Antibody Fv design against a Lysinibacillus heme oxygenase

The target was heme oxygenase (staphylobilin-producing) 1 from Lysinibacillus: MITVTNRFLLKKGFAHKMAPLFTTDKTLLNWEGFHKVEVNICSEPENHDEMNVMMFWDTIEQFEAWRESDDFIKLHRRERIANKENSESSPIISNRIVISEIAASLVK

The starting Fv, numbered sequentially along each chain, was: VH: EVKLLESGPGLVAPSESLSITCTISGFNIEAAAMSWIRQPPGKGLEWLGVIWPDGDTDFNSLFKSRLSITRDNSKSQVFLEMDSLQTDDTAMYYCAKQLVEGIIYYWGQGTSVTVSS VL: EIVMTQSPKFMSTSIGDRVNITCKATQNVGRQVTWYQQKPGQSPQALIFLARMRATGVPARFTGSGSGTDFTLTINNVKSEDLADYFCLQHNQLPFTFGSGTKLEIK

Modelled complex:
Amino acid sequence: MITVTNRFLLKKGFAHKMAPLFTTDKTLLNWEGFHKVEVNICSEPENHDEMNVMMFWDTIEQFEAWRESDDFIKLHRRERIANKENSESSPIISNRIVISEIAASLVK
Amino acid sequence: EVKLLESGPGLVAPSESLSITCTISGFNIEAAAMSWIRQPPGKGLEWLGVIWPDGDTDFNSLFKSRLSITRDNSKSQVFLEMDSLQTDDTAMYYCAKQLVEGIIYYWGQGTSVTVSS
Amino acid sequence: EIVMTQSPKFMSTSIGDRVNITCKATQNVGRQVTWYQQKPGQSPQALIFLARMRATGVPARFTGSGSGTDFTLTINNVKSEDLADYFCLQHNQLPFTFGSGTKLEIK
Repeated sequence: MITVTNRFLLKKGFAHKMAPLFTTDKTLLNWEGFHKVEVNICSEPENHDEMNVMMFWDTIEQFEAWRESDDFIKLHRRERIANKENSESSPIISNRIVISEIAASLVK
Repeated sequence: EVKLLESGPGLVAPSESLSITCTISGFNIEAAAMSWIRQPPGKGLEWLGVIWPDGDTDFNSLFKSRLSITRDNSKSQVFLEMDSLQTDDTAMYYCAKQLVEGIIYYWGQGTSVTVSS
Repeated sequence: EIVMTQSPKFMSTSIGDRVNITCKATQNVGRQVTWYQQKPGQSPQALIFLARMRATGVPARFTGSGSGTDFTLTINNVKSEDLADYFCLQHNQLPFTFGSGTKLEIK
């Protein structure tokens, strides 16, 4: 099992506004190998918010199949086009994808 | 299932041009970056260039003036063209699919190209 | 361009041994290193991606480590099927560059 985490650096005050947007796509629940998505926020920095969108997948191949799906590409292409037209309104300063192995887990 | 298959001319005369086709299946060609790599006989691997999902390309500067990478989305094909071949361009030529962060992960079986008069 | 210095060029080992293959980058590449195995007559196959992540189907005796400039592929309990050439690749910045390779032979 792996995690795929998109680590966002956001303009201050935007993390809580954006976080729910990453849990609205119910079609994700039907993808083989998908387990869950969690959104973590750190607002302690004075000049920005930090937000991590962490996905849990069985394999990198299953994650890539979802990320390359027509439904995913069409949704994100429309959002990218809209954001380019209003680029100065974007709350995203930067983002970085981090892929990790789950080495240990304890769950209640 | 991801599949990649290279098809090329096999034998090319010096100073002539090379054209190799990579036929893909199992993924949307517009969704992933595709790299070209070669391996001269008994030697290591050389990265030649990439075509990105948006169709932009980048090339290794050692080959940049001689290379072209294009694709036909409707046929699920990526093309490598190289001009002015010399005998030291003799190699196995591979296409490969990238995952996120530039991971070159799926490789074709390769096609052998010999440059000889 | 980032140079990946791979060593050793050749290694002869016995079944059951532990083997270390190293790559050193001339610049910080973070974890953007992938290791490949190329068996005789075959195309390269991904072993370890992003310095330490095993590709699907790769045995646990293959491990990767390092970040920044120094990277190691470790093969524990070498088996006869591990006879191959091994390559590292940095994919942190263009042009992507491979190490020169390590030929592993089994005594």

All structures and outcomes below are model predictions, and none was checked by experiment.

1. The first round combined VH F27L, N28Y and A32S in CDR-H1 with Y105D in CDR-H3. The three CDR-H1 residues had grazed target E68, with N28 also near D70 and I73, while Y105 packed against target I60 and E61 and hydrogen-bonded to E61. Predicted affinity fell, and the parent was kept. The variant could not be placed reliably; an aspartate facing the acidic E61 is one possible cause.

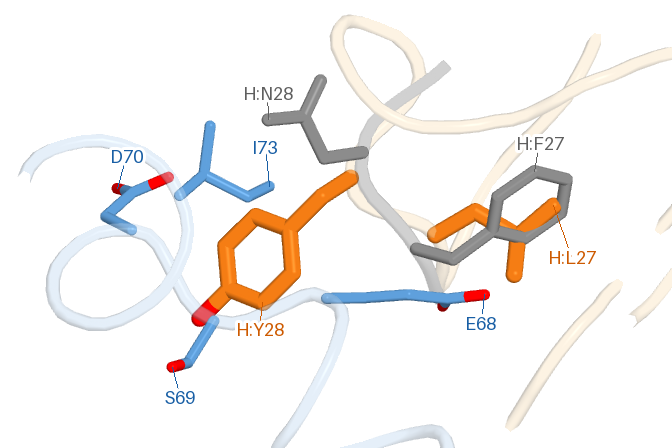
VH N28Y and F27L, overlaid on the parent's pose, near target E68, S69, D70 and I73 (old side chains gray, new ones orange, target blue). The close-ups each come from a single predicted structure, whose polar contacts are dashed; the description keeps to bonds found in a majority of the models.

2. VH Y106K replaced a CDR-H3 tyrosine that brushed target E61, and VL L50I a CDR-L2 leucine resting on target I99. The pair was inferior by the score and was dropped. No dependable binding geometry emerged, so neither swap could be singled out.

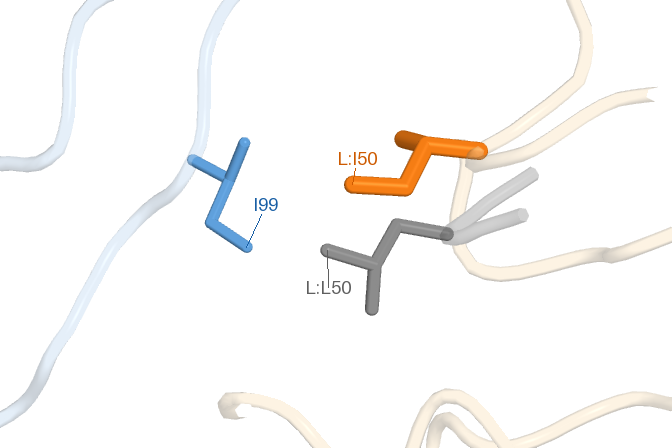
VL L50I beside target I99.

3. VH E101V altered a CDR-H3 glutamate lying loosely against target strand residues I97, V98 and I99. Predicted binding was essentially unchanged, and the parent stayed. The valine packed on target I97, while VH E30 gained a salt bridge to target R77 and VH A31 met target I73. A nonpolar residue apparently fitted here, though these contacts brought no net benefit.

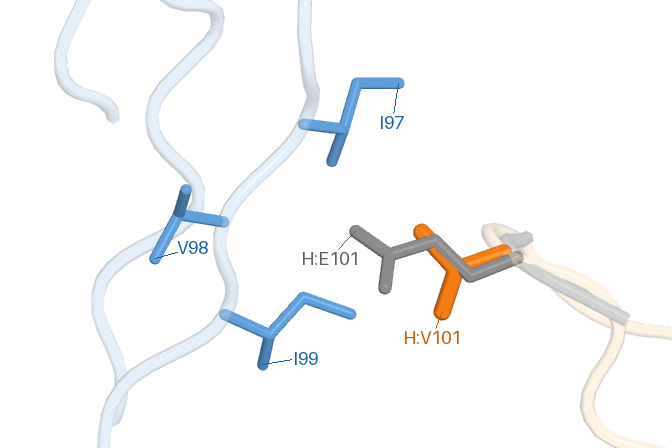
VH E101V beside target I97, V98 and I99.

4. VH E101W, at the same position, accompanied VL F49V, L50M and T56Y. Framework residue F49 had packed against target I60 and L50 against target I99, and T56 in CDR-L2 had hydrogen-bonded to target E61. The set was predicted to destabilize the complex and was discarded. Its pose was uncertain; added bulk or lost VL contacts might have been responsible.

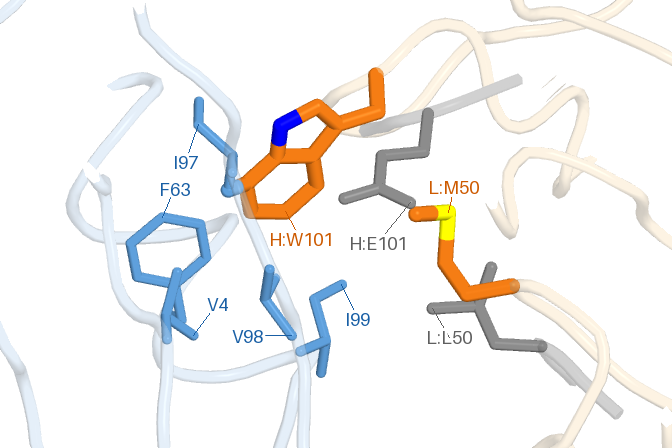
VH E101W and VL L50M with target V4, F63, I97, V98 and I99.

5. VH Y105R exchanged the tyrosine contacting target I60 and E61. Predicted affinity was lower, so tyrosine remained. No credible pose was found, although arginine could in principle pair with E61. Complementary charge probably could not replace a ring that both packed and donated a hydrogen bond.

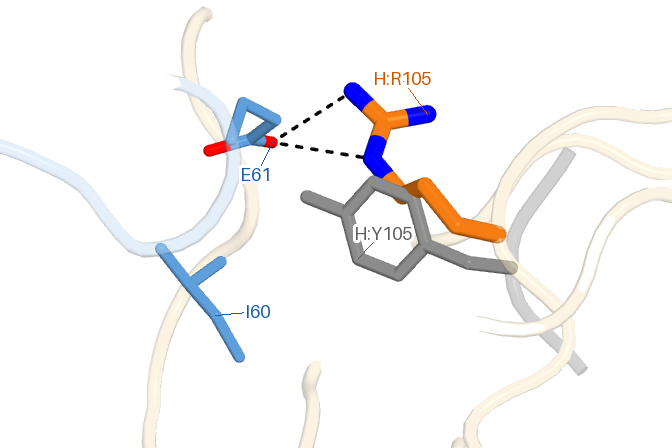
VH Y105R beside target I60 and E61.

6. VH L99F enlarged a CDR-H3 residue sitting on target helix residues I60 and E64. Predicted affinity rose, and the variant became the parent. Phenylalanine kept both contacts and added target E61, suggesting that its flat ring covered the helix more fully. In CDR-H1, VH N28 gained hydrogen bonds to target E68 and D70, and the VH A31 backbone one to target R67.

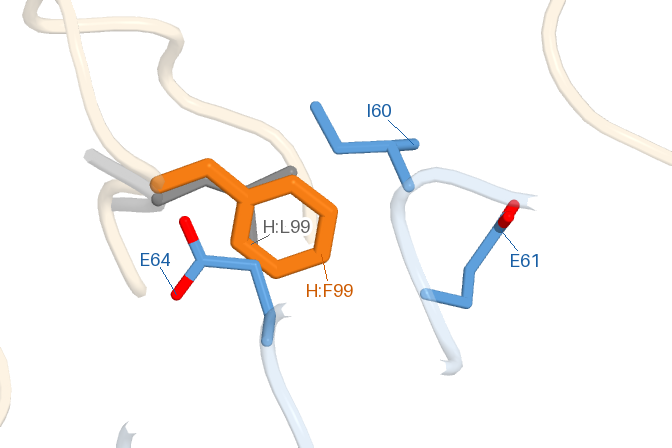
VH L99F against target I60, E61 and E64.

7. This round made VH N28L, V100I, Y105Q and Y106L. Besides its hydrogen bonds, N28 had packed on target I73. V100 in CDR-H3 had contacted target F63, R67, I97 and I99, its backbone bonding to E64; Y105 held target I60 and E61, and Y106 skimmed E61. The variant was about level by the score and was not adopted. The pose shifted: VH I100 packed only on target R67, L28 and Q105 made glancing contacts, and L106 made no steady one. A new salt bridge from VH E101 to target R67 may have offset the losses, although E101 also approached the like-charged target E64.

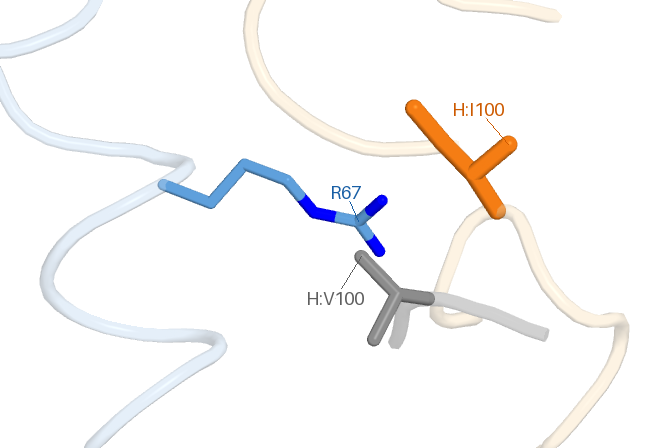
VH V100I beside target R67, with the parent overlaid on the new pose.

8. VH W52D in CDR-H2 and VL A55V in CDR-L2 changed residues with no persistent target contact. Predicted binding was improved, and both were carried forward. VH D52 stayed off the target, VL V55 just reached target E61, and VH E30 now packed on target I73. These small changes do not clearly explain the gain.

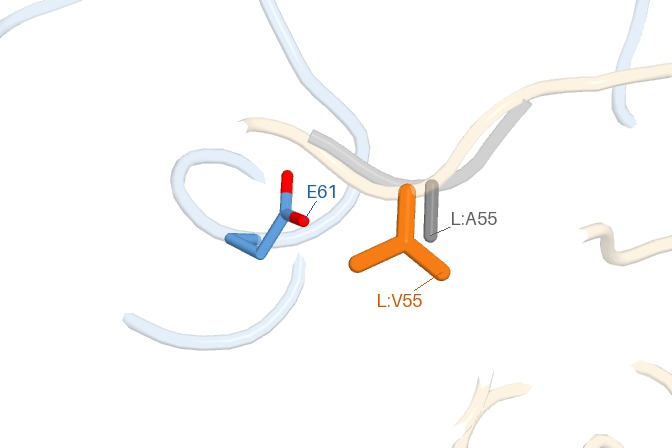
VL A55V near target E61.

9. VH F99N, I103V and Y105K were joined by VL R31W. F99 and Y105 had covered target I60 and E61, I103 had grazed target I60 and I99, and R31 in CDR-L1 had hydrogen-bonded to the target I99 backbone. Predicted affinity fell sharply, and the parent stood. The model could not settle on a pose, plausibly because both rings over the helix and a bond to the strand were removed together.

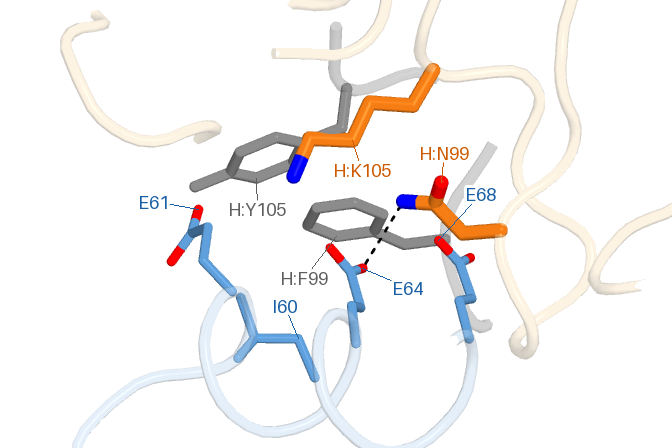
VH Y105K and F99N with target I60, E61, E64 and E68.

10. VH V100L enlarged the valine among target F63, R67, I97 and I99, and VL L50F the leucine on target I99. Predicted binding was reduced, and neither was retained. Both new residues kept their partners, but VH N28 lost its backbone bond to target E68, E30 its packing on target I73, and E101 a bond to the target I99 backbone. The extra bulk may have displaced neighbouring residues.

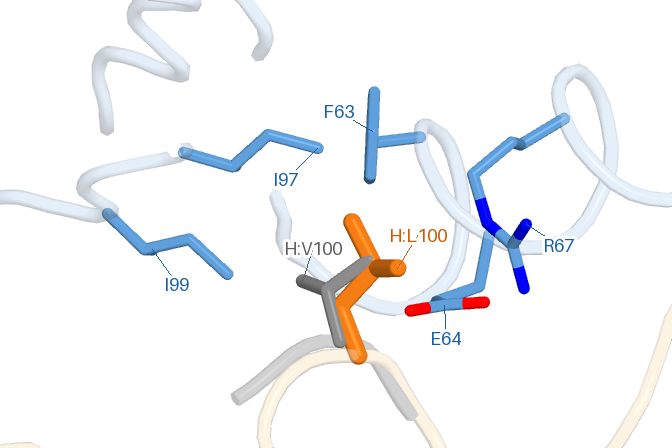
VH V100L among target F63, E64, R67, I97 and I99.

11. VH A31G was paired with VH E101L. A31 had packed on target E68 and I73, its backbone bonding to R67, and E101 had hydrogen-bonded to the target I99 backbone. The variant was superior by the score and replaced the parent. VH L101 packed on target I97 and I99, whereas G31 made only light contact, N28 lost its hydrogen bonds and packing, and E30 neared the like-charged target D70. Leucine's nonpolar coverage may have outweighed these costs, since valine had reached only I97, but the glycine's share is unknown.

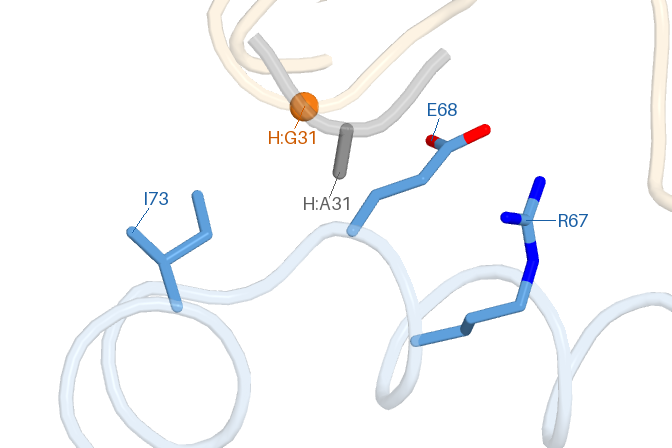
VH A31G near target R67, E68 and I73.

12. VH K97Y, F99Y and V100Y came with VL L50M. K97 in CDR-H3 had formed a salt bridge with target E68, F99 lay along the helix, V100 touched target F63, R67 and I97, and L50 touched target I99. Predicted affinity was much lower, and the set was rejected. Most contacts survived, but VH Y97 offered only a hydrogen bond and packing to target E68, and both VH Y99 and VL T56 lost their hold on target E61. Loss of the charge pair and crowding were possible causes.

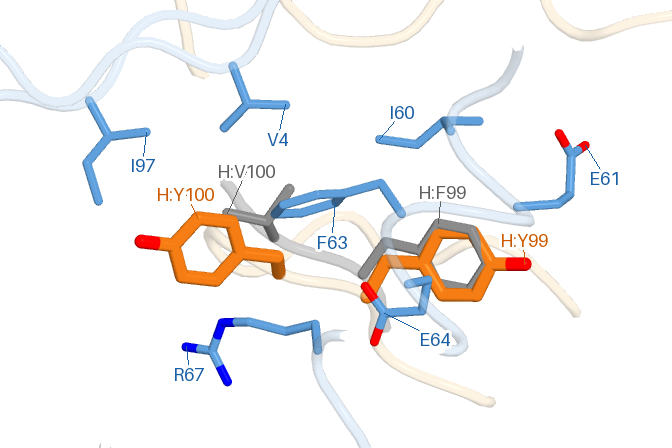
VH V100Y and F99Y with target V4, I60, E61, F63, E64, R67 and I97.

13. VH I29L, E30R and A32S in CDR-H1 were combined with VL G30D in CDR-L1. E30 had sat close to the acidic target D70 and A32 had brushed target E68; the other two had no steady contact. The swaps were predicted to stabilize the complex, and all four entered the parent. VH R30 packed on target I73, S32 hydrogen-bonded to target E68, and N28 regained bonds to E68; VH L29 and VL D30 stayed clear. Relief of repulsion and the added bonds probably helped. A32S had also appeared in round 1, so its value may depend on the accompanying swaps.

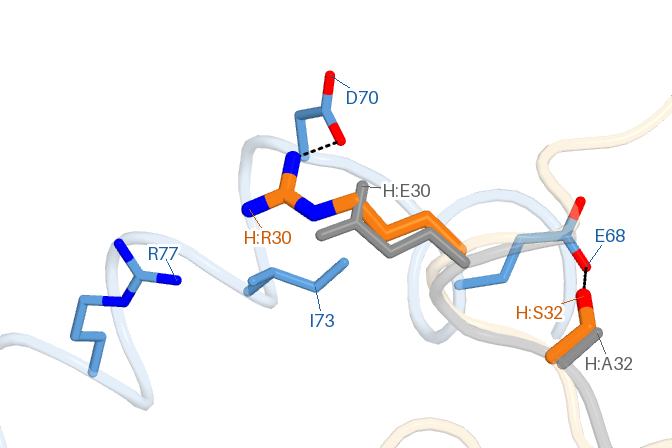
VH E30R and A32S with target E68, D70, I73 and R77.

14. VH D58N in CDR-H2 and VL Q32L in CDR-L1 replaced residues that did not consistently touch the target. Predicted affinity hardly moved, and the parent was retained. The new side chains likewise stayed outside the interface, which probably explains the result.

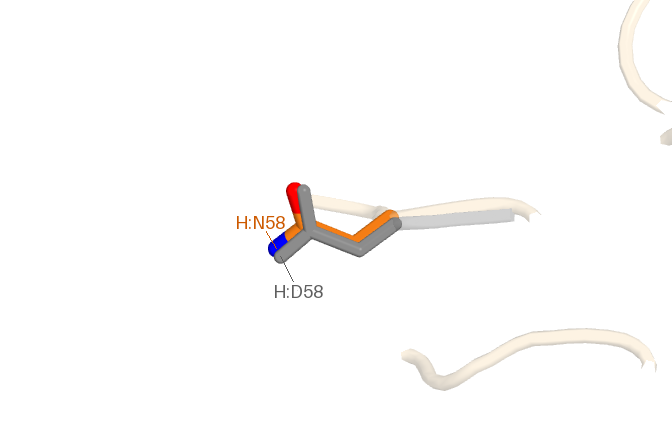
VH D58N, with no target residue close enough to be drawn.

15. VH K97F, F99E, V100L and Y105F all lay in CDR-H3. K97 had bridged target E64 and E68, F99 and Y105 had covered target I60 and E61, and V100 had packed on target F63, R67 and I97. Predicted binding was greatly reduced, leaving the parent in place. No trustworthy pose resulted. Removing a positive charge and adding a negative one beside an acidic helix was a likely contributor.

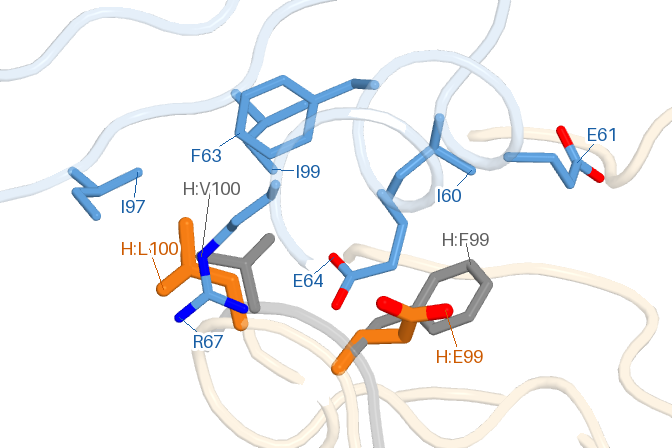
VH V100L and F99E, overlaid on the parent's pose, with target I60, E61, F63, E64, R67, I97 and I99.

The best design came from round 13. It was far superior to the start by the score and had a confidently modelled interface. It carried VH I29L, E30R, A31G, A32S, W52D, L99F and E101L, with VL G30D and A55V: VH: EVKLLESGPGLVAPSESLSITCTISGFNLRGSAMSWIRQPPGKGLEWLGVIDPDGDTDFNSLFKSRLSITRDNSKSQVFLEMDSLQTDDTAMYYCAKQFVLGIIYYWGQGTSVTVSS VL: EIVMTQSPKFMSTSIGDRVNITCKATQNVDRQVTWYQQKPGQSPQALIFLARMRVTGVPARFTGSGSGTDFTLTINNVKSEDLADYFCLQHNQLPFTFGSGTKLEIK

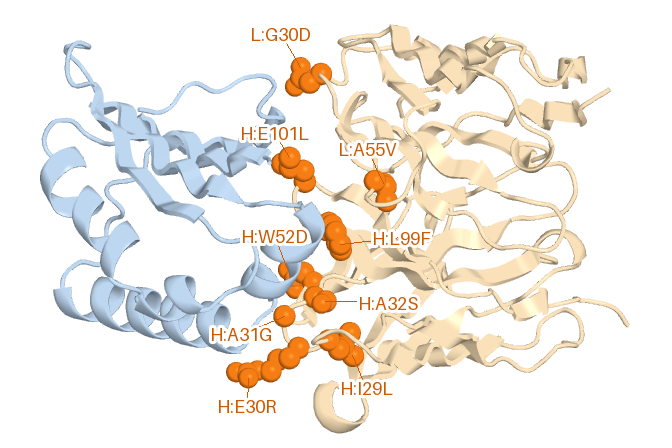
The final complex, with the target pale blue, the binder pale orange and side chains differing from the start as orange spheres.

The predictions favor a binder that meets this target's acidic helical face with aromatic and polar groups and its neighbouring strand with nonpolar ones. Over target I60 and E61, they favor phenylalanine at VH 99 and tyrosine at VH 105, the two preferences shown by single swaps, supported by VL F49 and T56. Other preferences are inferred from contacts and combined swaps. Target E64 and E68 suit a positive charge at VH 97, with hydrogen-bonding VH N28 and S32 at E68 and a non-acidic VH 30 near target D70 and I73. A compact VH V100 fits against target F63 and R67. The strand around target I97 and I99 suits medium hydrophobic residues at VH 101 and VL 50 and 53, with VL R31 bonding to its backbone. The predictions argue against acidic residues facing the helix, arginine at VH 105, loss of the VH K97 salt bridges, and added bulk at VH 100 and VL 50 together.